The target is a stress-response A/B barrel domain-containing protein, and the sequence used here may represent a single domain of it. The binding site is mostly helical and extends across a loop into the start of a strand.

Target sequence: MIRHIVMFSCKQEADRDTIYRGLSVLTQIRHAALLEISYNEKIDQIANDIDIIVYGEFATIEDFRAYKADPIYQQSIDLVRHLRDVRVAADYTVSNATRDVVTA

Starting antibody Fv: VH: EVQLLESGGDLIQPGGSLRLSCAASGVTLSVRIMSWVRQAPGKGLEWVSIIKILDQTQYADSVKGRFTISRDNSKNTLYLQMHSLRAEDTAVYYCARFTPRRGLDVWGKGTTVTVSS VL: DIVMTQSPSFLSASVGDRVTITCRASQGVSRWLAWYQQKPGKAPKLLIQAASTLASGVPSRFSGSGSGTEFTLTISSLQPEDFATYYCQQYYPYRLTFGQGTKVEIK

Predicted starting complex, target first:
């Protein structure tokens, strides 16, 4: 399981919803096991510079590569690139993470 | 809670036109894929049309050229414009949200279209 | 379009029975198959998504299996509220198609 986290800020607040819609086309790509687009709730007490989050889970690296190779992925980039300011991304494999989970 | 409410069903003569509406609450239609599904009296479910996030559309062969799916994002409302109606278009029409990994996961209550002379 | 064929079209059963409904696709649809339950006068409800995953709030007596072209819905112990019509539906391409339905009635 690969977790894919991408965070965006907006050049202008007025473009926030346009960026959100441009990112939402990514949900049309089925290679992810889970794909979510959300506004940042801005609950953190130290830093709230990020406006929108994309979170994805992929069963395999092959699924992740297929997701990024899908034409819709590039279409989303083209819709958003000129409106977003910061883009930061991180990926990790769940089996390499230190985890502490509550038993169900 | 997500709710979908269809309206605009009526009794109409063959060859007539009708526009169905689907008002959505608890969901923003501009970032969702939406579909129309119909059910003729005593018959099974039949897919009618789908509209993707960037307004790309597809239609069942039985309605292509006669029906147009659209939406007004400012009103959060989905539409089905129907022209050249035939007796076989008589059905309950449902709007539904399509989620590519889950299918049609939210349905409206339906609106009835009756096409007869 | 991908033709979906359900079997049987009609089924008579008693409370407590194990019920099995099959669905066959004319082309491979991977895991992108859903099952819906519909009661008279009501909209369909999603039961099973992605061939085998229960939708939220669906009782564990329902299960789905299959991949590609052959799929099965099973009710392990039929309850009075399960008498309904069941539809399979493929959503591999965005040209969605339904099976003809299976009506489950009380014996």
């Amino acid at each position: 399981m690969i977790r894919h986290i991408v965070m965006f800020s907006c050049k202008q607040e007025a473009d926030r919803d346009t960026i959100y819609r441009g990112l939402s086309v990514l949900t049309q790509i089925r290679h992810a096991a889970l794909l979510e687009i959300s506004y940042n709730e801005k609950i953190d007490q130290i830093a709230n510079d990020i406006d929108i989050i994309v979170y994805g889970e992929f069963a395999t690296i092959e699924d992740f590569r297929a997701y990024k190779a899908d034409p819709i992925y590039q279409q989303s980039i083209d819709l958003v690139r000129h409106l977003r300011d910061v883009r930061v991304a991180a990926d990790y494999t769940v089996s390499n993470a230190t985890r502490d989970v509550v038993t169900a | 809670e997500v709710q979908l409410l269809e309206s605009g069903g009526d009794l109409i003569q063959p060859g007539g036109s009708l526009r169905l509406s689907c008002a959505a609450s608890g969901v923003t239609l501009s970032v969702r894929i939406m579909s129309w599904v119909r059910q003729a009296p005593g018959k099974g479910l039949e897919w009618v049309s789908i509209i993707k996030i960037l307004d790309q559309t597809q239609y069942a062969d039985s309605v292509k050229g006669r029906f147009t799916i659209s939406r007004d994002n400012s009103k959060n409302t989905l539409y089905l414009q129907m022209h050249s109606l035939r007796a076989e278009d008589t059905a309950v029409y449902y709007c539904a949200r399509f989620t590519p990994r889950r299918g049609l996961d939210v349905w409206g209550k339906g609106t009835t279209v009756t096409v007869s002379s | 379009d991908i033709v979906m064929t359900q079997s049987p079209s009609f089924l008579s059963a008693s409370v407590g029975d194990r019920v099995t409904i099959t669905c066959r696709a004319s082309q491979g649809v991977s895991r992108w198959l859903a099952w819906y339950q519909q009661k008279p006068g009501k909209a369909p409800k999603l039961l099973i998504q992605a061939a085998s995953t229960l939708a939220s709030g669906v009782p564990s007596r329902f299960s789905g299996s299959g991949s590609g072209t052959e799929f099965t819905l099973t009710i392990s112990s039929l309850q009075p509220e399960d008498f309904a019509t069941y539809y399979c539906q493929q959503y591999y391409p965005y040209r969605l198609t339904f099976g003809q339905g299976t009506k489950v009635e009380i014996k």

Binder residues carry the prefix H: (heavy chain) or L: (light chain), and target residues have none. Numbering is sequential along each chain and follows no antibody scheme. All structures and outcomes are model predictions, with no experimental measurement behind them.

At the start, the first two heavy-chain loops cover the target helix bearing Arg21, Ser24, Val25 and Gln28, while the third joins the light chain around Arg30. Each design is made from the best one so far, the incumbent, and compared with it.

Design 1 combines H:I53E, H:P100D, H:R101S and L:Y94R. H:Ile53 rests against Ser24, Val25 and Gln28, H:Pro100 meets Arg30, and H:Arg101 and L:Tyr94 hydrogen-bond to the target backbone. The design ranks far lower, and the model finds no reliable placement for it. Burying a carboxylate beside Val25 is one plausible cost.

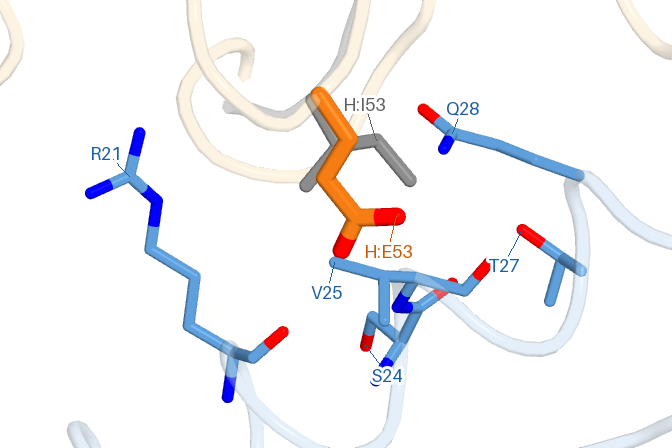
H:I53E is overlaid on the incumbent's pose near Ser24, Val25 and Gln28, with the old side chain gray, the new one orange and target residues blue. These views use one predicted model apiece and draw its polar contacts as dashes; the text follows the consensus of the predictions, so the two can differ.

Design 2 carries H:S30G, H:R101Y and L:Y94N. The H:Ser30 backbone bonds to Arg21, H:Arg101 to the backbone of Thr27, Ile29 and Ala32, and L:Tyr94 to that of Gln28. The set is expected to hurt. Its pose is uncertain, but tyrosine probably cannot reproduce arginine's spread of hydrogen bonds.

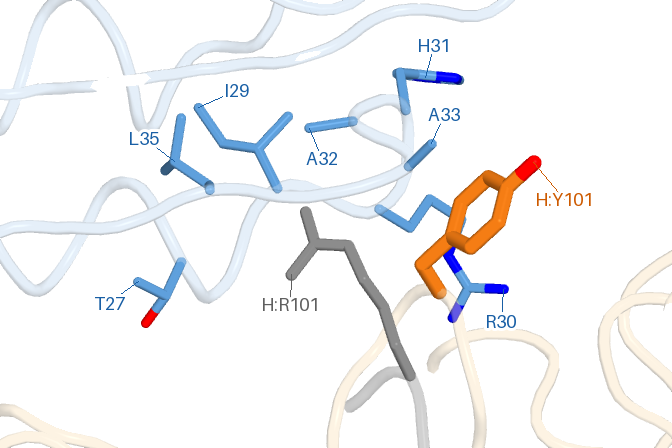
H:R101Y is shown with Thr27, Ile29, Arg30 and Ala32.

In design 3, H:F98L and H:P100D accompany L:Y94M. H:Phe98 only grazes Arg30, H:Pro100 packs against it and bonds to it through the backbone, and L:Tyr94 reaches the Gln28 backbone. Predicted binding is much worse, with no dependable pose. An acid placed near Arg30 is apparently not enough to carry these changes.

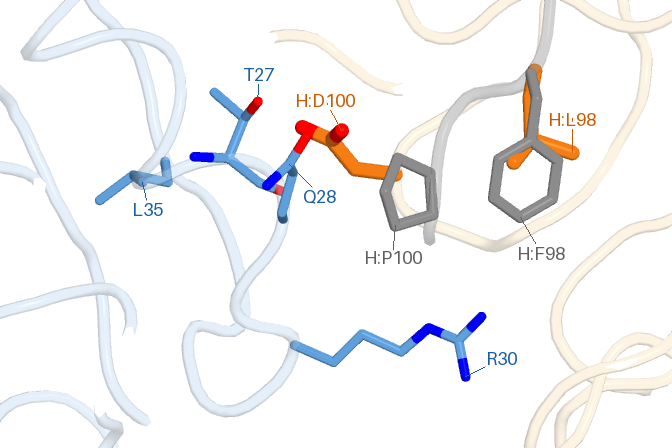
H:P100D and H:F98L are overlaid on the incumbent's pose beside Gln28 and Arg30.

Design 4 makes H:K52E, H:L54Y, H:D55I and L:Y92W. H:Lys52 brushes Gln28, H:Leu54 sits on Val25, Gln75 and Leu79, H:Asp55 forms a salt bridge with Arg21, and the L:Tyr92 backbone bonds to Arg30. By the model, this design is far less likely to bind. Its contacts are unresolved, though isoleucine cannot keep the salt bridge and tyrosine may crowd the leucine's patch.

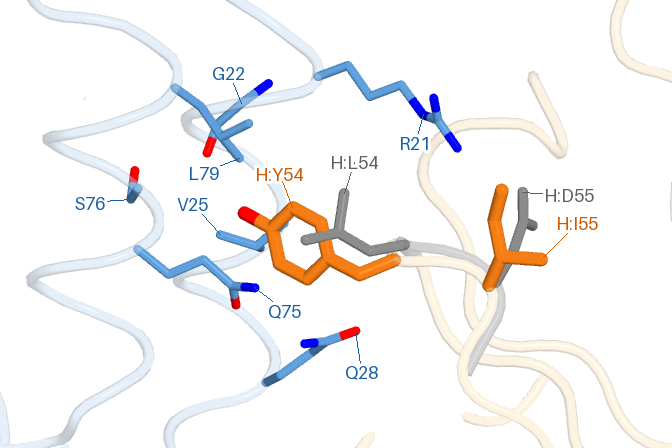
H:L54Y and H:D55I are overlaid on the incumbent's pose near Arg21, Val25, Gln75 and Leu79.

Design 5 introduces H:S30A, H:I53W and L:Y92R. The original residues all bond through their backbones: H:Ser30 to Arg21, H:Ile53 to Arg21 and Gln28, and L:Tyr92 to Arg30. It ranks far below the incumbent and cannot be placed with confidence. Tryptophan may be too large for the helix surface, and the added arginine could repel Arg30.

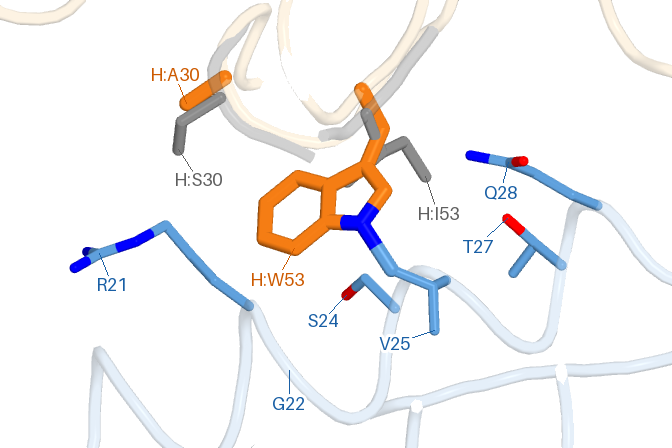
H:I53W and H:S30A appear with Arg21, Ser24, Val25 and Gln28.

Design 6 joins H:V31I to H:F98L and H:R101Y. H:Val31 nestles against Tyr20, Arg21 and Ser24, while H:Phe98 and H:Arg101 face the Arg30 loop. These substitutions are expected to hurt greatly. No clear pose emerges, so the lost arginine bonds and possible crowding at H:31 are only candidate explanations.

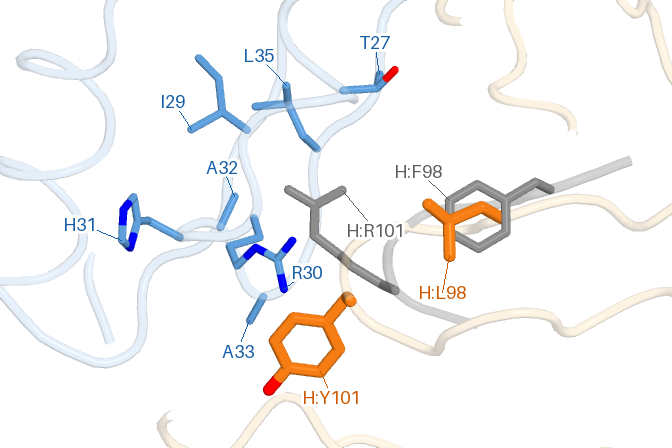
H:R101Y and H:F98L are shown near Thr27, Arg30 and Ala32.

Design 7 uses H:I53W, H:F98V and H:R101T, replacing the isoleucine on the helix, the phenylalanine skimming Arg30 and the arginine that holds the loop backbone. It is predicted to bind far worse. The geometry is unsettled, but excess bulk at H:53 and too little reach at H:101 could weaken both halves of the interface.

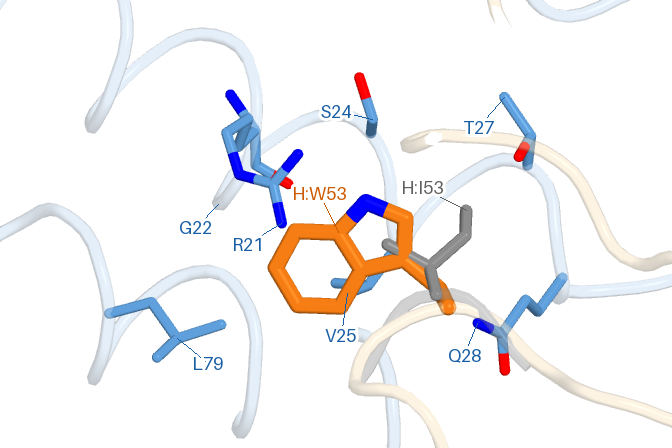
H:I53W is drawn with Arg21, Ser24, Val25 and Gln28.

Design 8 comprises H:V31I, H:I33N, L:Y91D and L:Y92S. H:Val31 lies on the helix, H:Ile33 touches Gln28, and both tyrosines bond to Arg30 through their backbones. The result ranks much lower and lacks a trustworthy pose. Although backbone bonds need no particular side chain, the tyrosines may help shape the loop that presents them.

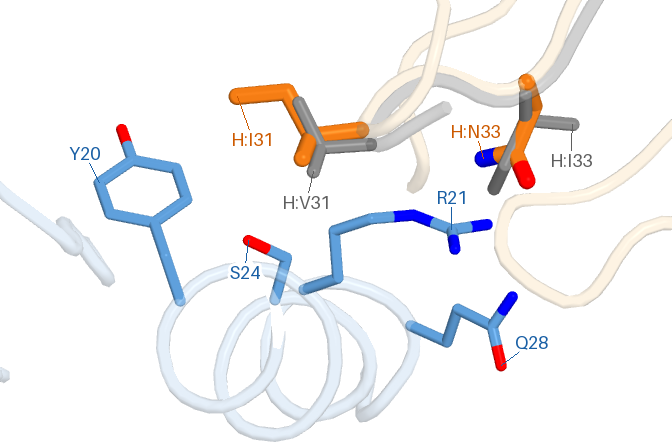
H:V31I and H:I33N appear beside Tyr20, Arg21, Ser24 and Gln28.

Design 9 combines H:I33V, H:P100A and H:R101K. H:Ile33 contacts Gln28, H:Pro100 contacts Arg30, and H:Arg101 bonds to the backbone of Thr27, Ile29 and Ala32. The design is predicted to bind better and becomes the incumbent with all three substitutions. H:Val33 still meets Gln28, and H:Ala100 now packs there too while keeping the backbone bond to Arg30. H:Lys101 bonds only to the Ala32 backbone, and H:Ile53 and L:Tyr94 lose their hydrogen bonds to Gln28. These contacts do not explain the gain, although removing proline may let the loop settle more comfortably.

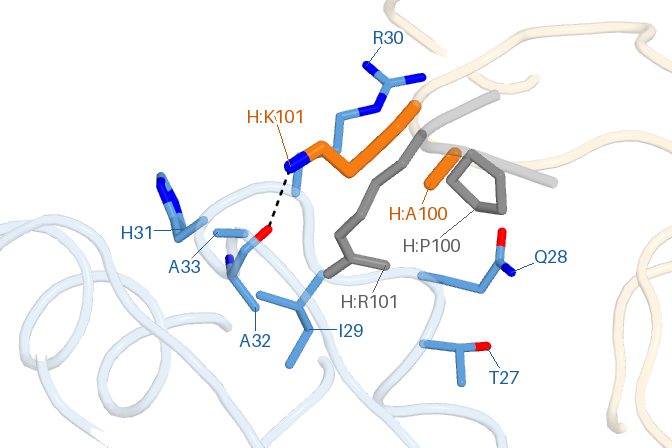
H:R101K and H:P100A are shown with Gln28, Arg30 and Ala32.

Design 10 makes H:I53D, H:A100Q and H:K101M. In the incumbent, H:Ile53 covers Ser24 and Val25, H:Ala100 lies against Gln28, and H:Lys101 bonds to the Ala32 backbone. The model makes binding far less likely and offers no firm pose. Methionine resembles lysine in length but cannot donate its hydrogen bond, and aspartate probably suits Val25 poorly.

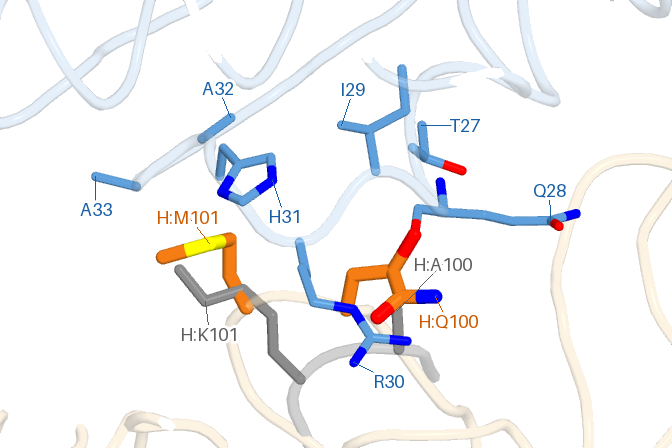
H:K101M and H:A100Q are drawn near Gln28, Arg30 and Ala32.

Design 11 carries H:S30F, H:Q56E, H:T99D and L:P93N. The H:Ser30 backbone bonds to Arg21, H:Gln56 grazes Gln75, and the other two have no lasting target contact. The set is expected to help, and all four are carried forward. H:Phe30 keeps the backbone bond and adds packing against Arg21. H:Asp99 brushes Thr27 and Gln28, while H:Glu56 and L:Asn93 make no consistent contact. Elsewhere, H:Ala100 gains a backbone bond to Gln28 and H:Lys101 settles against Arg30. An aromatic ring is a good partner for arginine, and the added acids may complement a basic site, but neither effect is isolated.

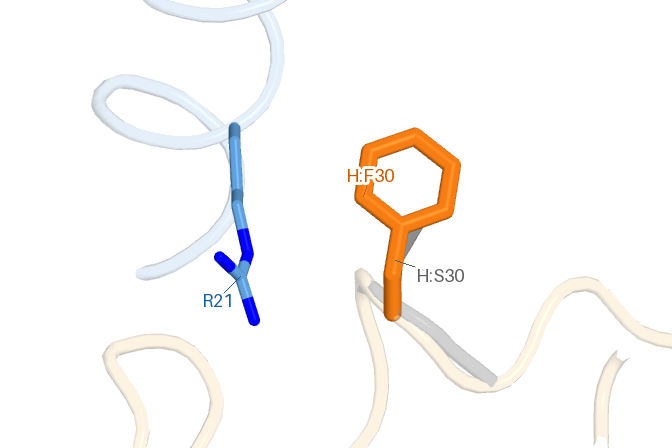
H:S30F is shown with Arg21.

Design 12 introduces H:V33I, H:I53F and L:Y91D. H:Val33 touches Gln28, H:Ile53 rests on Ser24 and Val25, and the L:Tyr91 backbone holds Arg30. It ranks far lower, with no reliable arrangement. Because the starting design accommodates isoleucine at H:33, the ring at H:53 and the acid at L:91 are the likelier causes.

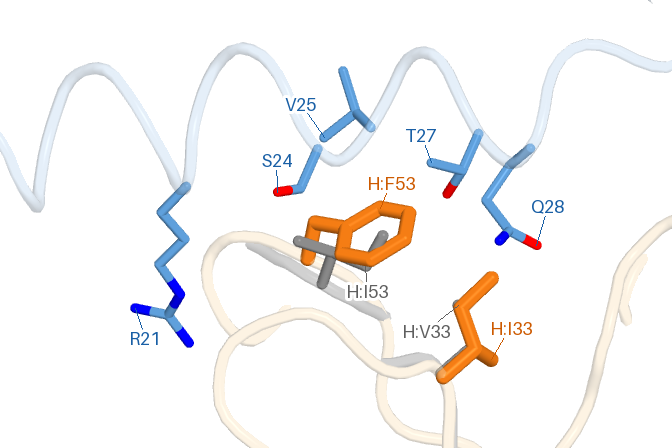
H:I53F and H:V33I are overlaid on the incumbent's pose near Ser24, Val25 and Gln28.

Design 13 consists of H:A100W, H:K101I and L:W32D. H:Ala100 bonds through its backbone to Gln28 and Arg30, H:Lys101 bonds to the Ala32 backbone, and both H:Lys101 and L:Trp32 flank Arg30. Binding is predicted to be much worse. H:Trp100 packs against Gln28 and Arg30 and bonds to the Gln28 backbone, H:Ile101 meets Leu34, and L:Asp32 forms a salt bridge with Arg30. H:Ile53 also regains its bond to Gln28. However, the Ala32 bond disappears, L:Tyr91 loses its bond to Arg30, and H:Leu54 leaves Gln75. The new contacts, salt bridge included, seem not to repay the disruption of the existing ones.

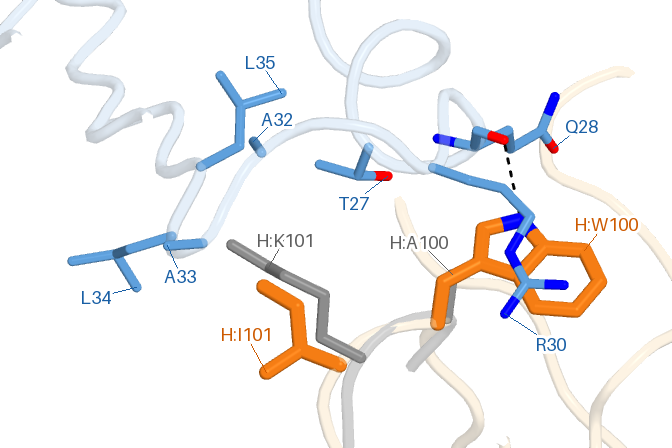
H:K101I and H:A100W appear with Gln28, Arg30, Ala32 and Leu34, with the incumbent overlaid on the new pose.

Design 14 brings together H:L54Y, H:A100Q and L:Y91D. These replace the leucine on Val25, Gln75 and Leu79, the alanine against Gln28, and a tyrosine whose backbone bonds to Arg30. The combination is expected to hurt severely, and its pose is indeterminate. Each substitution has appeared in another low-ranking set, but never alone, so the penalty cannot be apportioned.

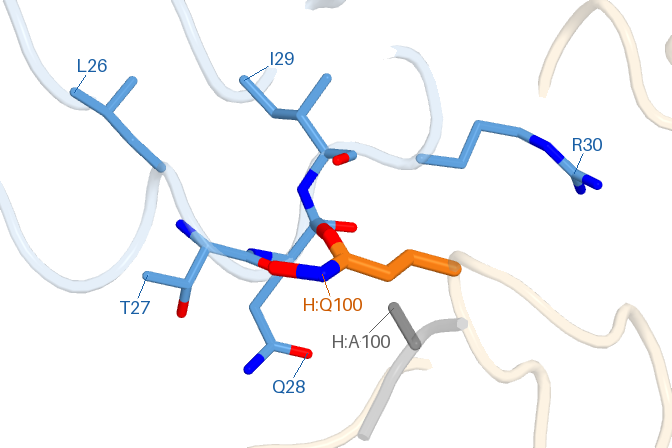
H:A100Q is drawn beside Thr27, Gln28 and Arg30.

Design 15 makes H:R32Q, H:K52S and H:F98R. H:Arg32 and H:Lys52 have no persistent target contact, and H:Phe98 now only skims Gln28. By the model, the design is more likely to bind, and it becomes the incumbent. H:Arg98 hydrogen-bonds to Gln28, despite lying near the like charge of Arg30, and H:Lys101 gains a bond to the Ala33 backbone. Gln28 loses its packing with H:Val33 and its bond from the H:Ala100 backbone. H:Gln32 and H:Ser52 remain without stable contacts. The gain may reflect the new bonds, the removal of positive charge at H:32 and H:52, or both.

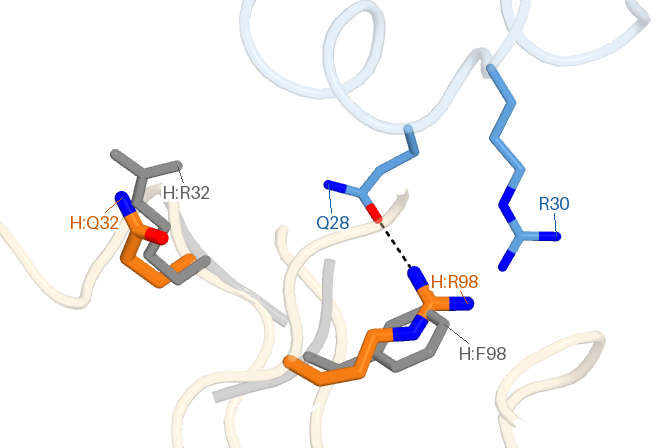
H:F98R and H:R32Q are shown with Gln28 and Arg30.

Design 16 carries H:V31A, H:L54K and L:Y91R. H:Val31 fits against Tyr20, Arg21 and Ser24, H:Leu54 against Val25, Gln75 and Leu79, and the L:Tyr91 backbone bonds to Arg30. The design ranks far lower and yields no convincing pose. Alanine probably gives up packing, lysine puts charge on a largely nonpolar patch, and arginine may repel Arg30.

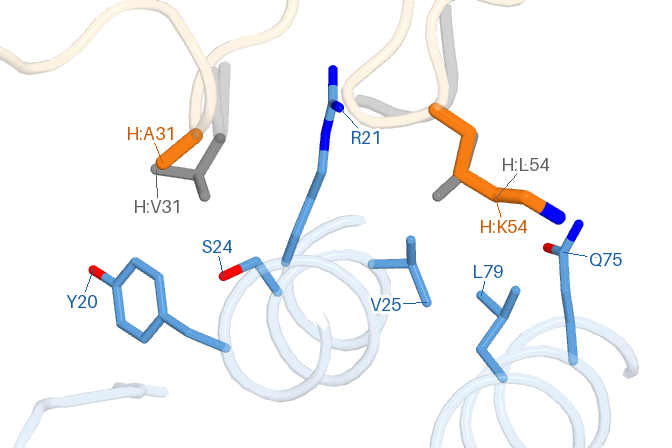
H:L54K and H:V31A are overlaid on the incumbent's pose near Tyr20, Ser24, Val25 and Leu79.

The best overall is design 15, which also retains the substitutions of designs 9 and 11. It is predicted to bind far better than the starting Fv, with moderate confidence in the modelled interface.

Final sequence: VH: EVQLLESGGDLIQPGGSLRLSCAASGVTLFVQVMSWVRQAPGKGLEWVSIISILDETQYADSVKGRFTISRDNSKNTLYLQMHSLRAEDTAVYYCARRDAKRGLDVWGKGTTVTVSS VL: DIVMTQSPSFLSASVGDRVTITCRASQGVSRWLAWYQQKPGKAPKLLIQAASTLASGVPSRFSGSGSGTEFTLTISSLQPEDFATYYCQQYYNYRLTFGQGTKVEIK

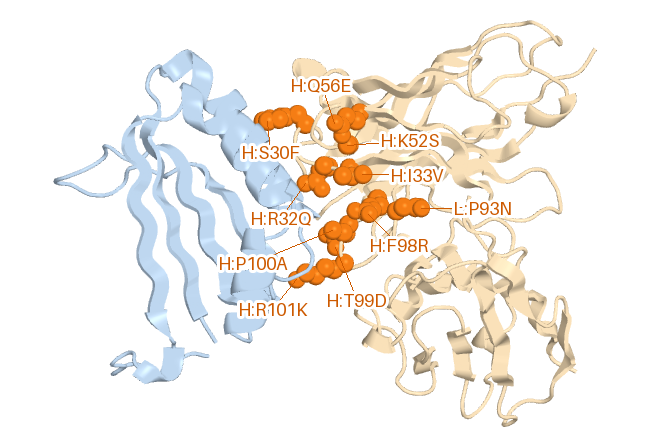
The final complex is shown with the target pale blue, the binder pale orange and side chains that differ from the start as orange spheres.

The predictions favor a binder that lays aliphatic side chains along the helical surface: H:Val31 on Tyr20, Arg21 and Ser24, H:Ile53 on Ser24, Val25 and Gln28, and H:Leu54 on Val25, Gln75 and Leu79. Each target arginine takes both an aromatic neighbor and polar partners. Arg21 has H:Phe30, the H:Asp55 carboxylate and the H:Ile53 backbone, while Arg30 has L:Trp32 and the backbones of H:Ala100, L:Tyr91 and L:Tyr92. In the third heavy-chain loop, the favored pattern is a long hydrogen-bond donor at H:98 for Gln28, a small residue at H:100, and a flexible basic side chain at H:101 that reaches the backbone of Ala32 and Ala33.

Because substitutions always come in groups, preferences at single positions remain inferences. With that limit, the predictions argue against acids or aromatic rings at H:53, tyrosine or lysine at H:54, acidic or larger residues at H:100, uncharged residues at H:101, charge at L:91, and trading the packing of L:Trp32 for a salt bridge to Arg30.